The target is a bacterial UBP-type domain-containing protein.

Target sequence: MSQSLCEHLLDVDNVVTSKTHVCEECVKTNGEWVHLRVCQTCGATLCCDDSPSQHMTKHFHATGHPVIASAEPGERWLWCNKDEIMAQY

Starting minibinder sequence: QNLPRMARFNIPPDVSEAEIQRMAAELRRQGFSERAVRMFMDHVREMRGYRMTVYVVERPDGSFLIIVKAGEAGFRYIRRKRQ

Computed backbone of the complex, before any changes:
């Protein structure tokens, strides 16, 4: 098997949704965000890379948790930060 | 022991609607659900102009993923959208 799909995306069987509906790090500093993402490993809701603080990318660098989902209404996609590949569901 | 159903397509940037329909017919012939086929076609149409490899994965419970690996230009486009 010389070609394989991203195992991190394949491991997501029930997409975790946001429980807080805010960037959980931005609120500590009254920061603002553009869009929200949800870490599929720990469930943290954190801001996207278009946001000033880019908390989800910082979270990836700190934890190694590979997969995020969009927390925006009507968006059904996943992104793997380790493999830099997306999936729609 | 039901394994996921999987298909792979190499999509040129100038893919025609006829080619999309042929790929959709192949997915249907392989037993993919109409929901998975529709999602595949919609994504390929959205990404016209970009070279990509698209994997369609459908699990026995009916859940599916459309996994996209893009060429250089498509990769930059996807990266900008994913932020």
């Amino acid at each position: 098997m010389s070609q394989s799909l991203c195992e991190h995306l394949l491991d997501v069987d029930n997409v975790v949704t946001s429980k807080t509906h805010v960037c959980e790090e931005c609120v500590k500093t009254n920061g603002e965000w553009v869009h929200l993402r949800v870490c599929q490993t720990c469930g943290a809701t954190l801001c996207c890379d278009d946001s000033p603080s880019q908390h989800m990318t910082k979270h990836f660098h700190a934890t190694g948790h590979p997969v995020i989902a969009s927390a925006e209404p009507g968006e059904r996609w996943l992104w793997c930060n380790k493999d830099e590949i997306m999936a729609q569901y | 022991q039901n394994l996921p159903r999987m298909a792979r397509f190499n999509i040129p940037p100038d893919v025609s609607e006829a080619e999309i329909q042929r790929m959709a017919a192949e997915l249907r012939r392989q037993g993919f659900s109409e929901r998975a086929v529709r999602m595949f076609m919609d994504h390929v149409r959205e990404m016209r102009g970009y070279r990509m490899t698209v994997y369609v994965v459908e699990r026995p419970d009916g859940s599916f993923l459309i996994i996209v690996k893009a060429g250089e230009a498509g990769f930059r486009y996807i990266r900008r959208k994913r932020q």

Every structure and every effect on binding described here comes from computation, not experiment.

Q: Is the binder candidate p.Phe64Val + p.Arg82Phe worth synthesizing for tighter binding?

A: Yes, it is predicted to beat the start and becomes the running best, the basis for further mutations. In the binder's third helix, Arg82 lies against target Trp77; Phe82 also reaches target Met86, a nonpolar patch that plausibly suits a ring better than a charge. On the third strand, Val64 largely lets go of target Tyr89, which binder Met39 and Leu65 now touch. Neither mutation can be credited alone.

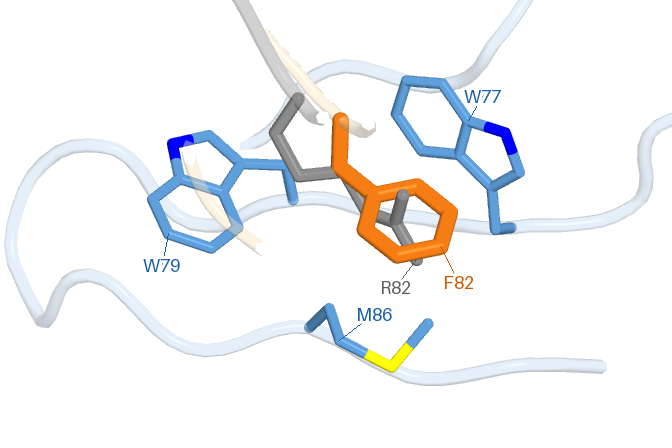
The p.Arg82Phe site, with the old side chain gray, the new one orange, and target Trp77, Trp79 and Met86 blue. These views use one predicted model apiece and draw its polar contacts as dashes; the discussion ignores those that don't recur across predictions.

Q: Is binding diminished by p.Met39Asn + p.Arg59Leu?

A: Yes, predicted binding falls sharply, and both mutations are dropped. In the running best, second-helix Met39 rests on target Tyr89, and second-strand Arg59 hydrogen-bonds to the backbone of target Leu10 and Val12. A leucine side chain cannot make those bonds, but no reliable complex emerges to show the cause.

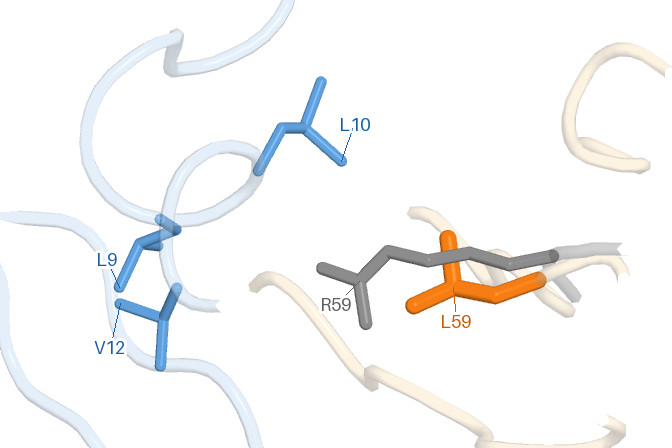
The p.Arg59Leu site with target Leu9, Leu10 and Val12.

Q: Is p.Val64Met + p.Val68Tyr harmful or helpful?

A: Harmful, by prediction, so the running best stands. On the binder's third strand, Met64 only grazes target Gln88 and Tyr89, as valine does. Tyr68 keeps valine's backbone hydrogen bond and packing with target Met86. These contacts leave the decline unexplained.

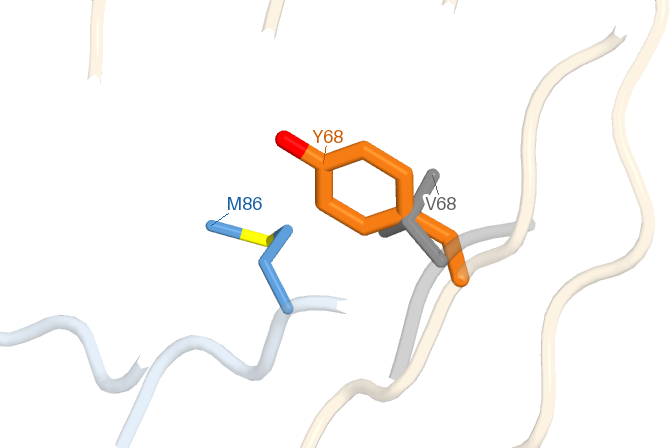
The p.Val68Tyr site beside target Met86.

Q: Will p.Tyr55Gln + p.Ile78Met let the binder engage the target more strongly?

A: Yes, far more strongly in the model, and both join the running best. Second-strand Tyr55 simply leans on target Leu5, whereas Gln55 also touches target Ser4 and hydrogen-bonds to the backbone of Gln3 and Leu5. An amide seems well suited to this loop, which binder Arg8 now engages too. Third-helix Met78 adds target Ile85 to isoleucine's contacts with Trp79 and Met86. Either mutation, or both, could account for the gain.

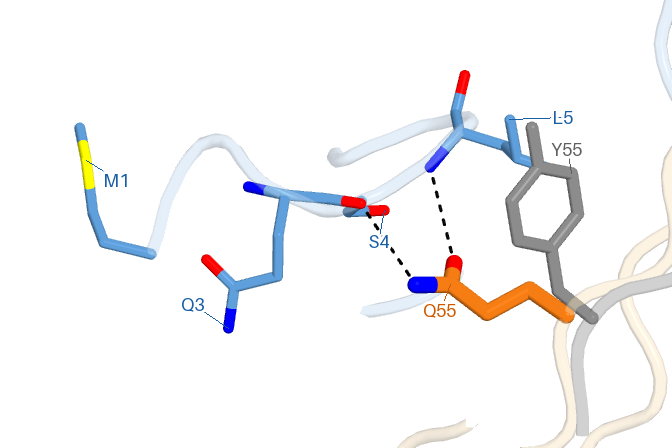
The p.Tyr55Gln site with target Gln3, Ser4 and Leu5.

Q: Is p.Leu65Glu + p.Arg79Ser worth making for tighter binding?

A: No, it is predicted to bind far worse and is set aside. Third-strand Leu65 nestles among target Leu9, Leu10, Ala87 and Tyr89, while third-helix Arg79 meets target Trp79. Burying a charge in leucine's hydrophobic site is probably costly, though this candidate cannot be placed on the target with confidence.

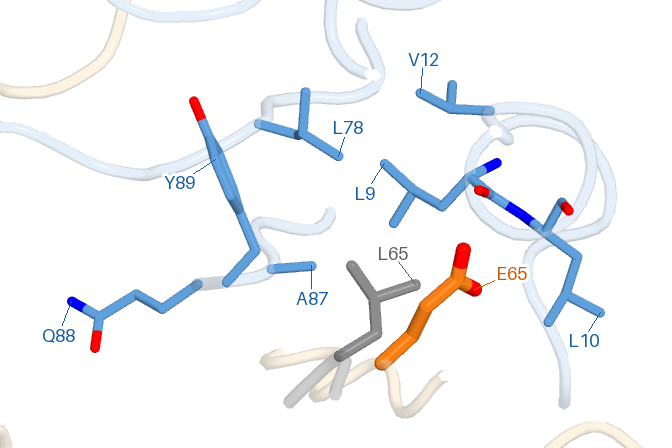
The p.Leu65Glu site with target Leu9, Leu10, Ala87 and Tyr89.

Q: Does p.Met6Ile + p.Arg59Leu diminish binding?

A: Yes, greatly, according to the computation; neither is kept. First-strand Met6 touches target Leu10, and binder Arg59 bonds to the backbone of target Leu10 and Val12, but neither replacement holds a lasting contact. Both candidates carrying Leu59 fare very poorly, suggesting that arginine's bonds matter, although it is never mutated alone.

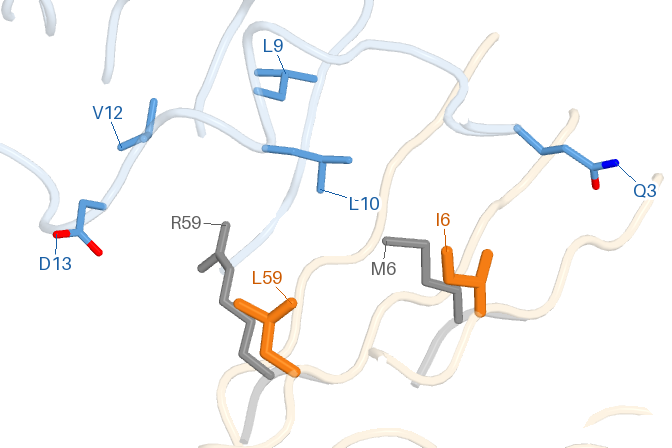
The p.Met6Ile + p.Arg59Leu sites with target Gln3, Leu10 and Val12.

Q: Does p.Lys69Tyr + p.Phe82Trp hurt or help?

A: Neither, by prediction, and the running best is unchanged. Third-strand Tyr69 meets target Ile85 just as lysine does. Binder Trp82 retains target Trp77 and Met86 but gives up Trp79 and a backbone hydrogen bond to Arg37. Gains elsewhere, including a bond from binder His43 to target Gln88, may compensate.

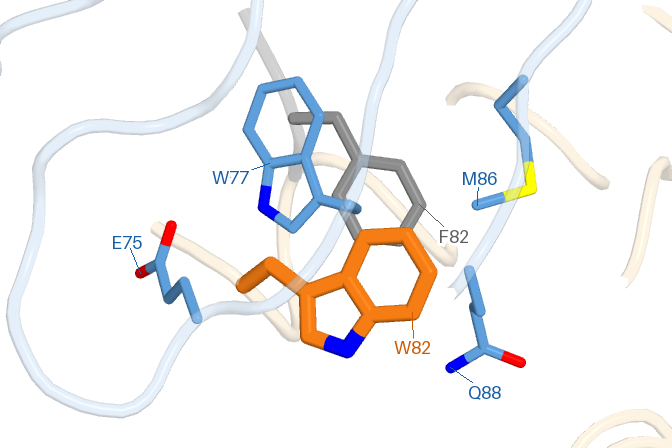
The p.Phe82Trp site with target Trp77 and Met86, the old binder overlaid on the new pose.

Q: Will p.Phe75Leu strengthen the binder's hold?

A: Yes, the modelled hold is stronger, and Leu75 enters the running best. Both side chains lie against target Glu84 from the third helix. Leucine may fit beside that acidic residue more comfortably than an aromatic ring, but no new contact explains the gain.

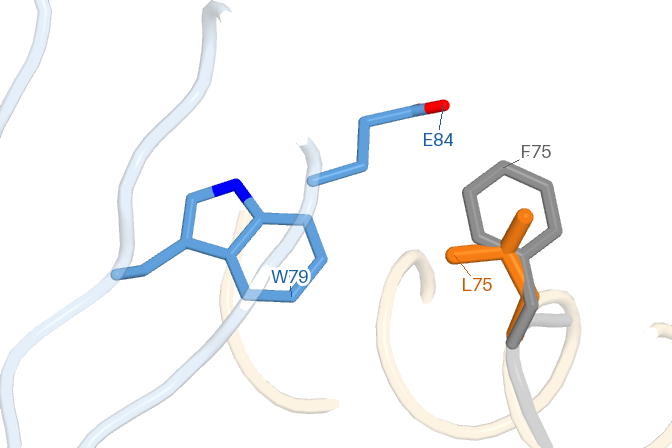
The p.Phe75Leu site with target Trp79 and Glu84.

Q: Is p.Arg8Lys + p.Gln83Met worth synthesizing to improve affinity?

A: Probably not; predicted affinity is about the same, and neither is adopted. First-strand Lys8 reproduces arginine's bond to the target Gln3 backbone and its contact with Leu5. At the binder's tail, Met83 loses a hydrogen bond to target Asn81 but keeps the backbone bond with Asp49, which needs no particular side chain.

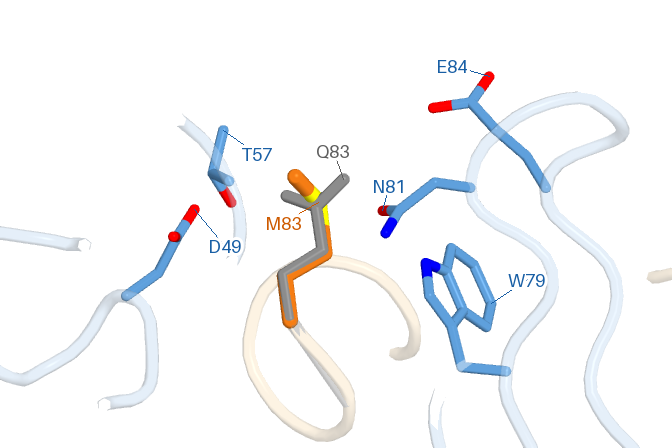
The p.Gln83Met site with target Asp49, Trp79 and Asn81.

Q: Is binding diminished by p.Lys69Ala?

A: No, computed binding is essentially level, and the running best keeps Lys69. Alanine still touches target Ile85, so lysine's length and charge appear dispensable on this part of the third strand.

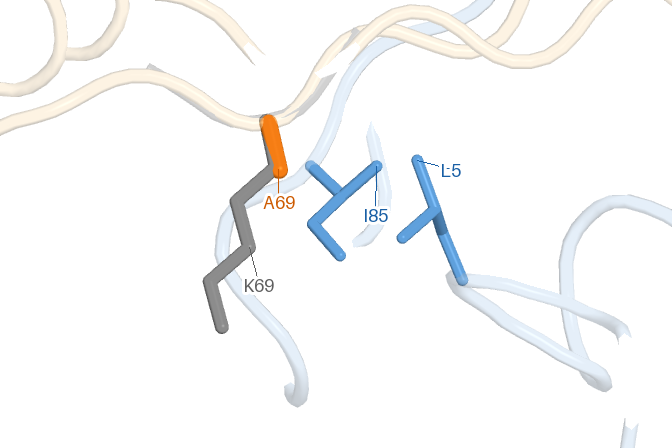
The p.Lys69Ala site with target Leu5 and Ile85.

Q: Is p.Gln55Val + p.Lys69Asn harmful or helpful?

A: Harmful, the model indicates, so both are discarded. Binder Val55 still touches target Leu5 but cannot make glutamine's hydrogen bonds, and binder Arg8 also releases that loop. Binder Asn69 keeps target Ile85 and adds Ser4. The lost bonds are a plausible cause, though asparagine may contribute.

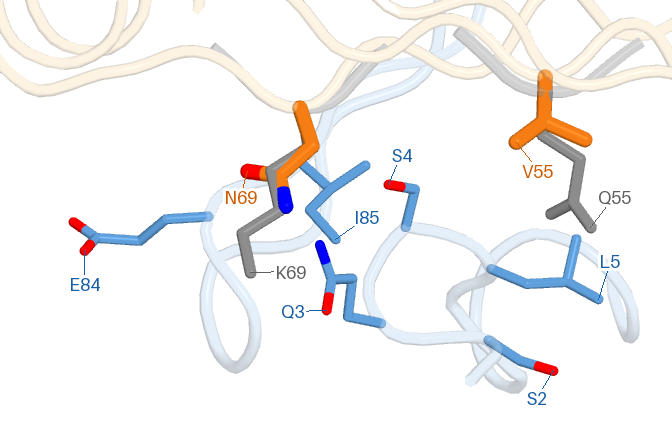
The p.Gln55Val + p.Lys69Asn sites with target Gln3, Ser4, Leu5 and Ile85.

Q: Will p.Lys69Asn + p.Met78Leu make the binder engage more strongly?

A: No, less strongly by prediction, and the running best stays. Binder Asn69 preserves the contact with target Ile85, and Leu78 those with target Trp79 and Met86, so contacts offer no clear explanation. Asparagine's generally poor fit in strands is one possibility.

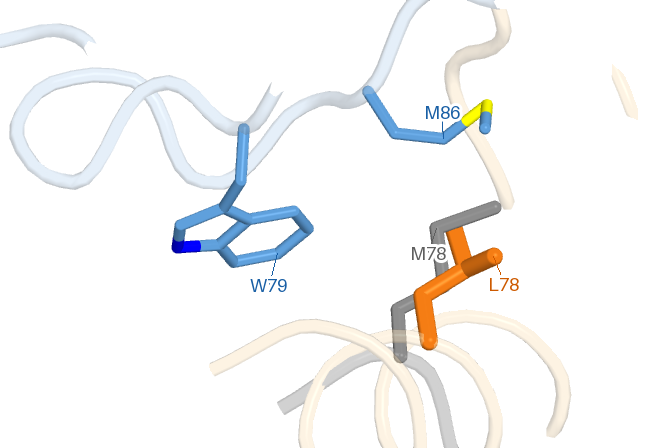
The p.Met78Leu site with target Trp79 and Met86.

Q: For tighter binding, is p.Ile67Val + p.Met78Leu worth making?

A: Probably not; modelled binding looks unchanged, and neither is carried forward. Shortening third-strand Ile67 keeps target Leu5 in reach but loses Leu10. Binder Leu78 again covers target Trp79 and Met86. Its tolerance here points toward binder Asn69 as the previous candidate's liability, without proving it.

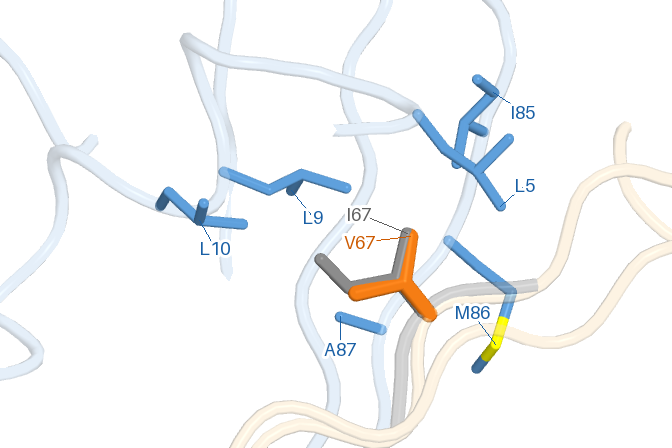
The p.Ile67Val site with target Leu5, Leu10 and Ile85.

Q: Does p.Ile67Val + p.Phe82Met weaken binding?

A: No, predicted binding holds about steady, and the running best remains. Binder Val67 again loses target Leu10. Binder Met82 keeps phenylalanine's contacts with target Arg37, Trp77, Trp79 and Met86, suggesting that a flexible hydrophobic chain can stand in for the ring.

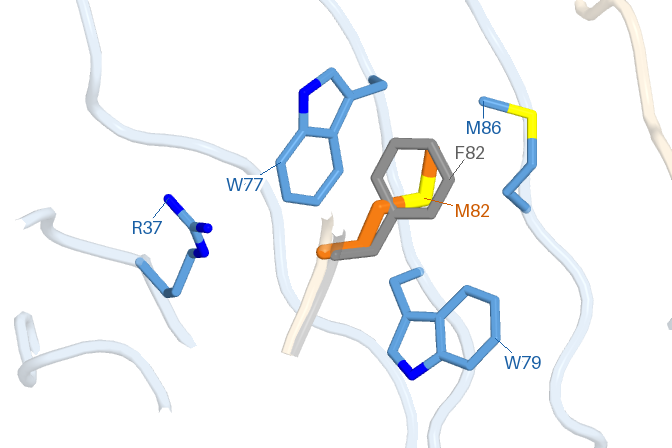
The p.Phe82Met site with target Arg37, Trp77, Trp79 and Met86.

Q: Does p.Val68Trp + p.Arg80Phe hurt or help?

A: It hurts predicted binding and is not kept. Binder Trp68 maintains the backbone pairing with target Met86, while third-helix Phe80, like arginine, only brushes target Asp50. Binder Leu65 trades target Tyr89 for Ala87, and binder Leu75 leaves target Glu84. Together with the Tyr68 candidate, this hints that large rings fit poorly at position 68.

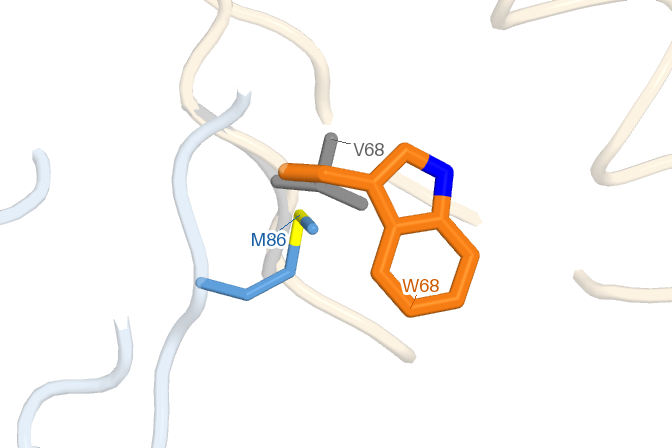
The p.Val68Trp site beside target Met86.

Q: Will p.His43Val + p.Gln83Asn give a stronger grip on the target?

A: No, the expected grip is about as strong, so neither is adopted. In the binder's second helix, His43 touches target Met86, whereas Val43 touches target Gln88. Binder Asn83 keeps the backbone bond with target Asp49 and hydrogen-bonds to Trp79 instead of Asn81. These look like even exchanges.

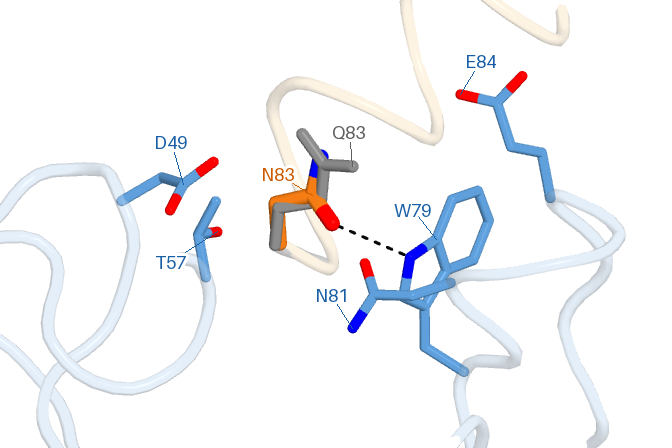
The p.Gln83Asn site with target Asp49, Trp79 and Asn81.

Q: Is p.His43Phe worth synthesizing for higher affinity?

A: Probably not; computed affinity is much the same, and His43 stays. Either ring rests against target Met86, so histidine's polarity seems to matter little here.

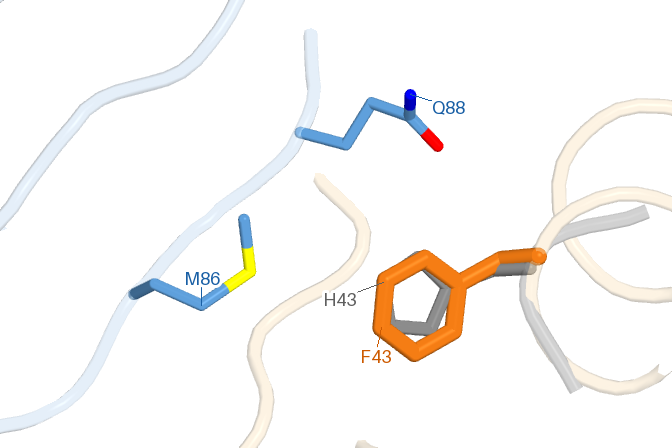
The p.His43Phe site with target Met86 and Gln88.

Q: Is binding diminished by p.Arg79Ala + p.Phe82Pro?

A: Yes, it is predicted to weaken, and the running best stands. Binder Ala79 contacts target Trp77 but forfeits arginine's salt bridge with target Glu84. Binder Pro82 loses phenylalanine's hold on target Arg37, Trp77, Trp79 and Met86, and the binder shifts position. Proline may distort the helix end, though the mutations' effects cannot be separated.

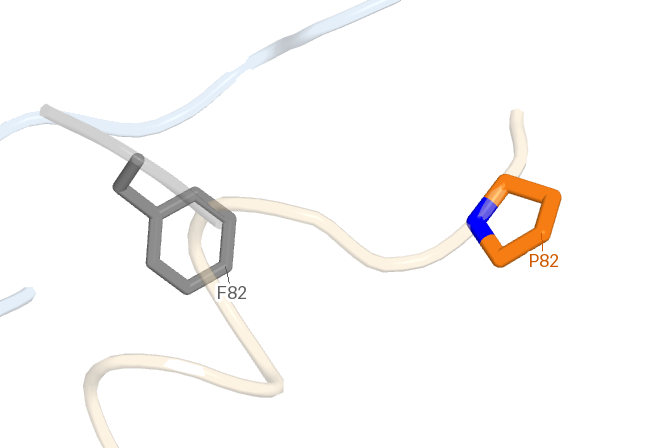
The p.Phe82Pro site, with the old binder overlaid on the new pose.

The best design overall carries p.Tyr55Gln + p.Phe64Val + p.Phe75Leu + p.Ile78Met + p.Arg82Phe. It is predicted to bind far better than the start, with a confidently modelled interface.

Its sequence: QNLPRMARFNIPPDVSEAEIQRMAAELRRQGFSERAVRMFMDHVREMRGYRMTVQVVERPDGSVLIIVKAGEAGLRYMRRKFQ

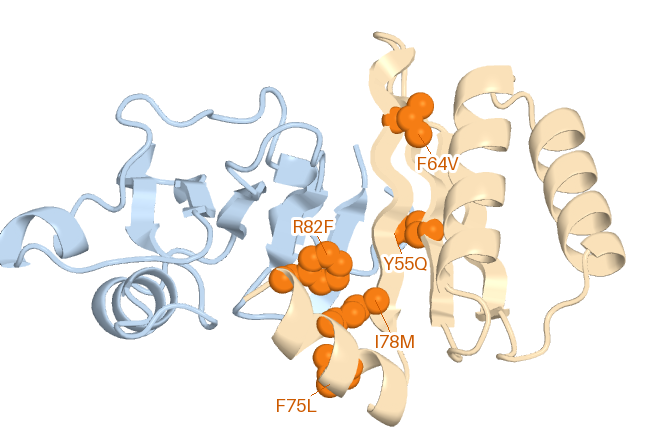
The final complex, with the target pale blue, the binder pale orange, and side chains that differ from the start as orange spheres.

Against this target, the predictions favor a binder strand whose Ile66 and Val68 pair backbone to backbone with target Gln88 and Met86, while hydrophobic binder Leu65 and Ile67 cover target Leu5, Leu10 and Tyr89. They also favor side chains that hydrogen-bond to the target's loop backbone, as binder Gln55 and Arg59 do. In the binder's third helix, they prefer leucine to phenylalanine at 75, and nonpolar side chains at 78 and 82 against the patch formed by target Trp77, Trp79 and Met86.

Binder positions 8, 43 and 83 appear tolerant, as does 69, perhaps excepting asparagine. Judging from paired mutations, the changes to avoid are removing the hydrogen-bonding groups at 55 or 59, burying a charge at 65, placing a bulky ring at 68, and putting proline at 82.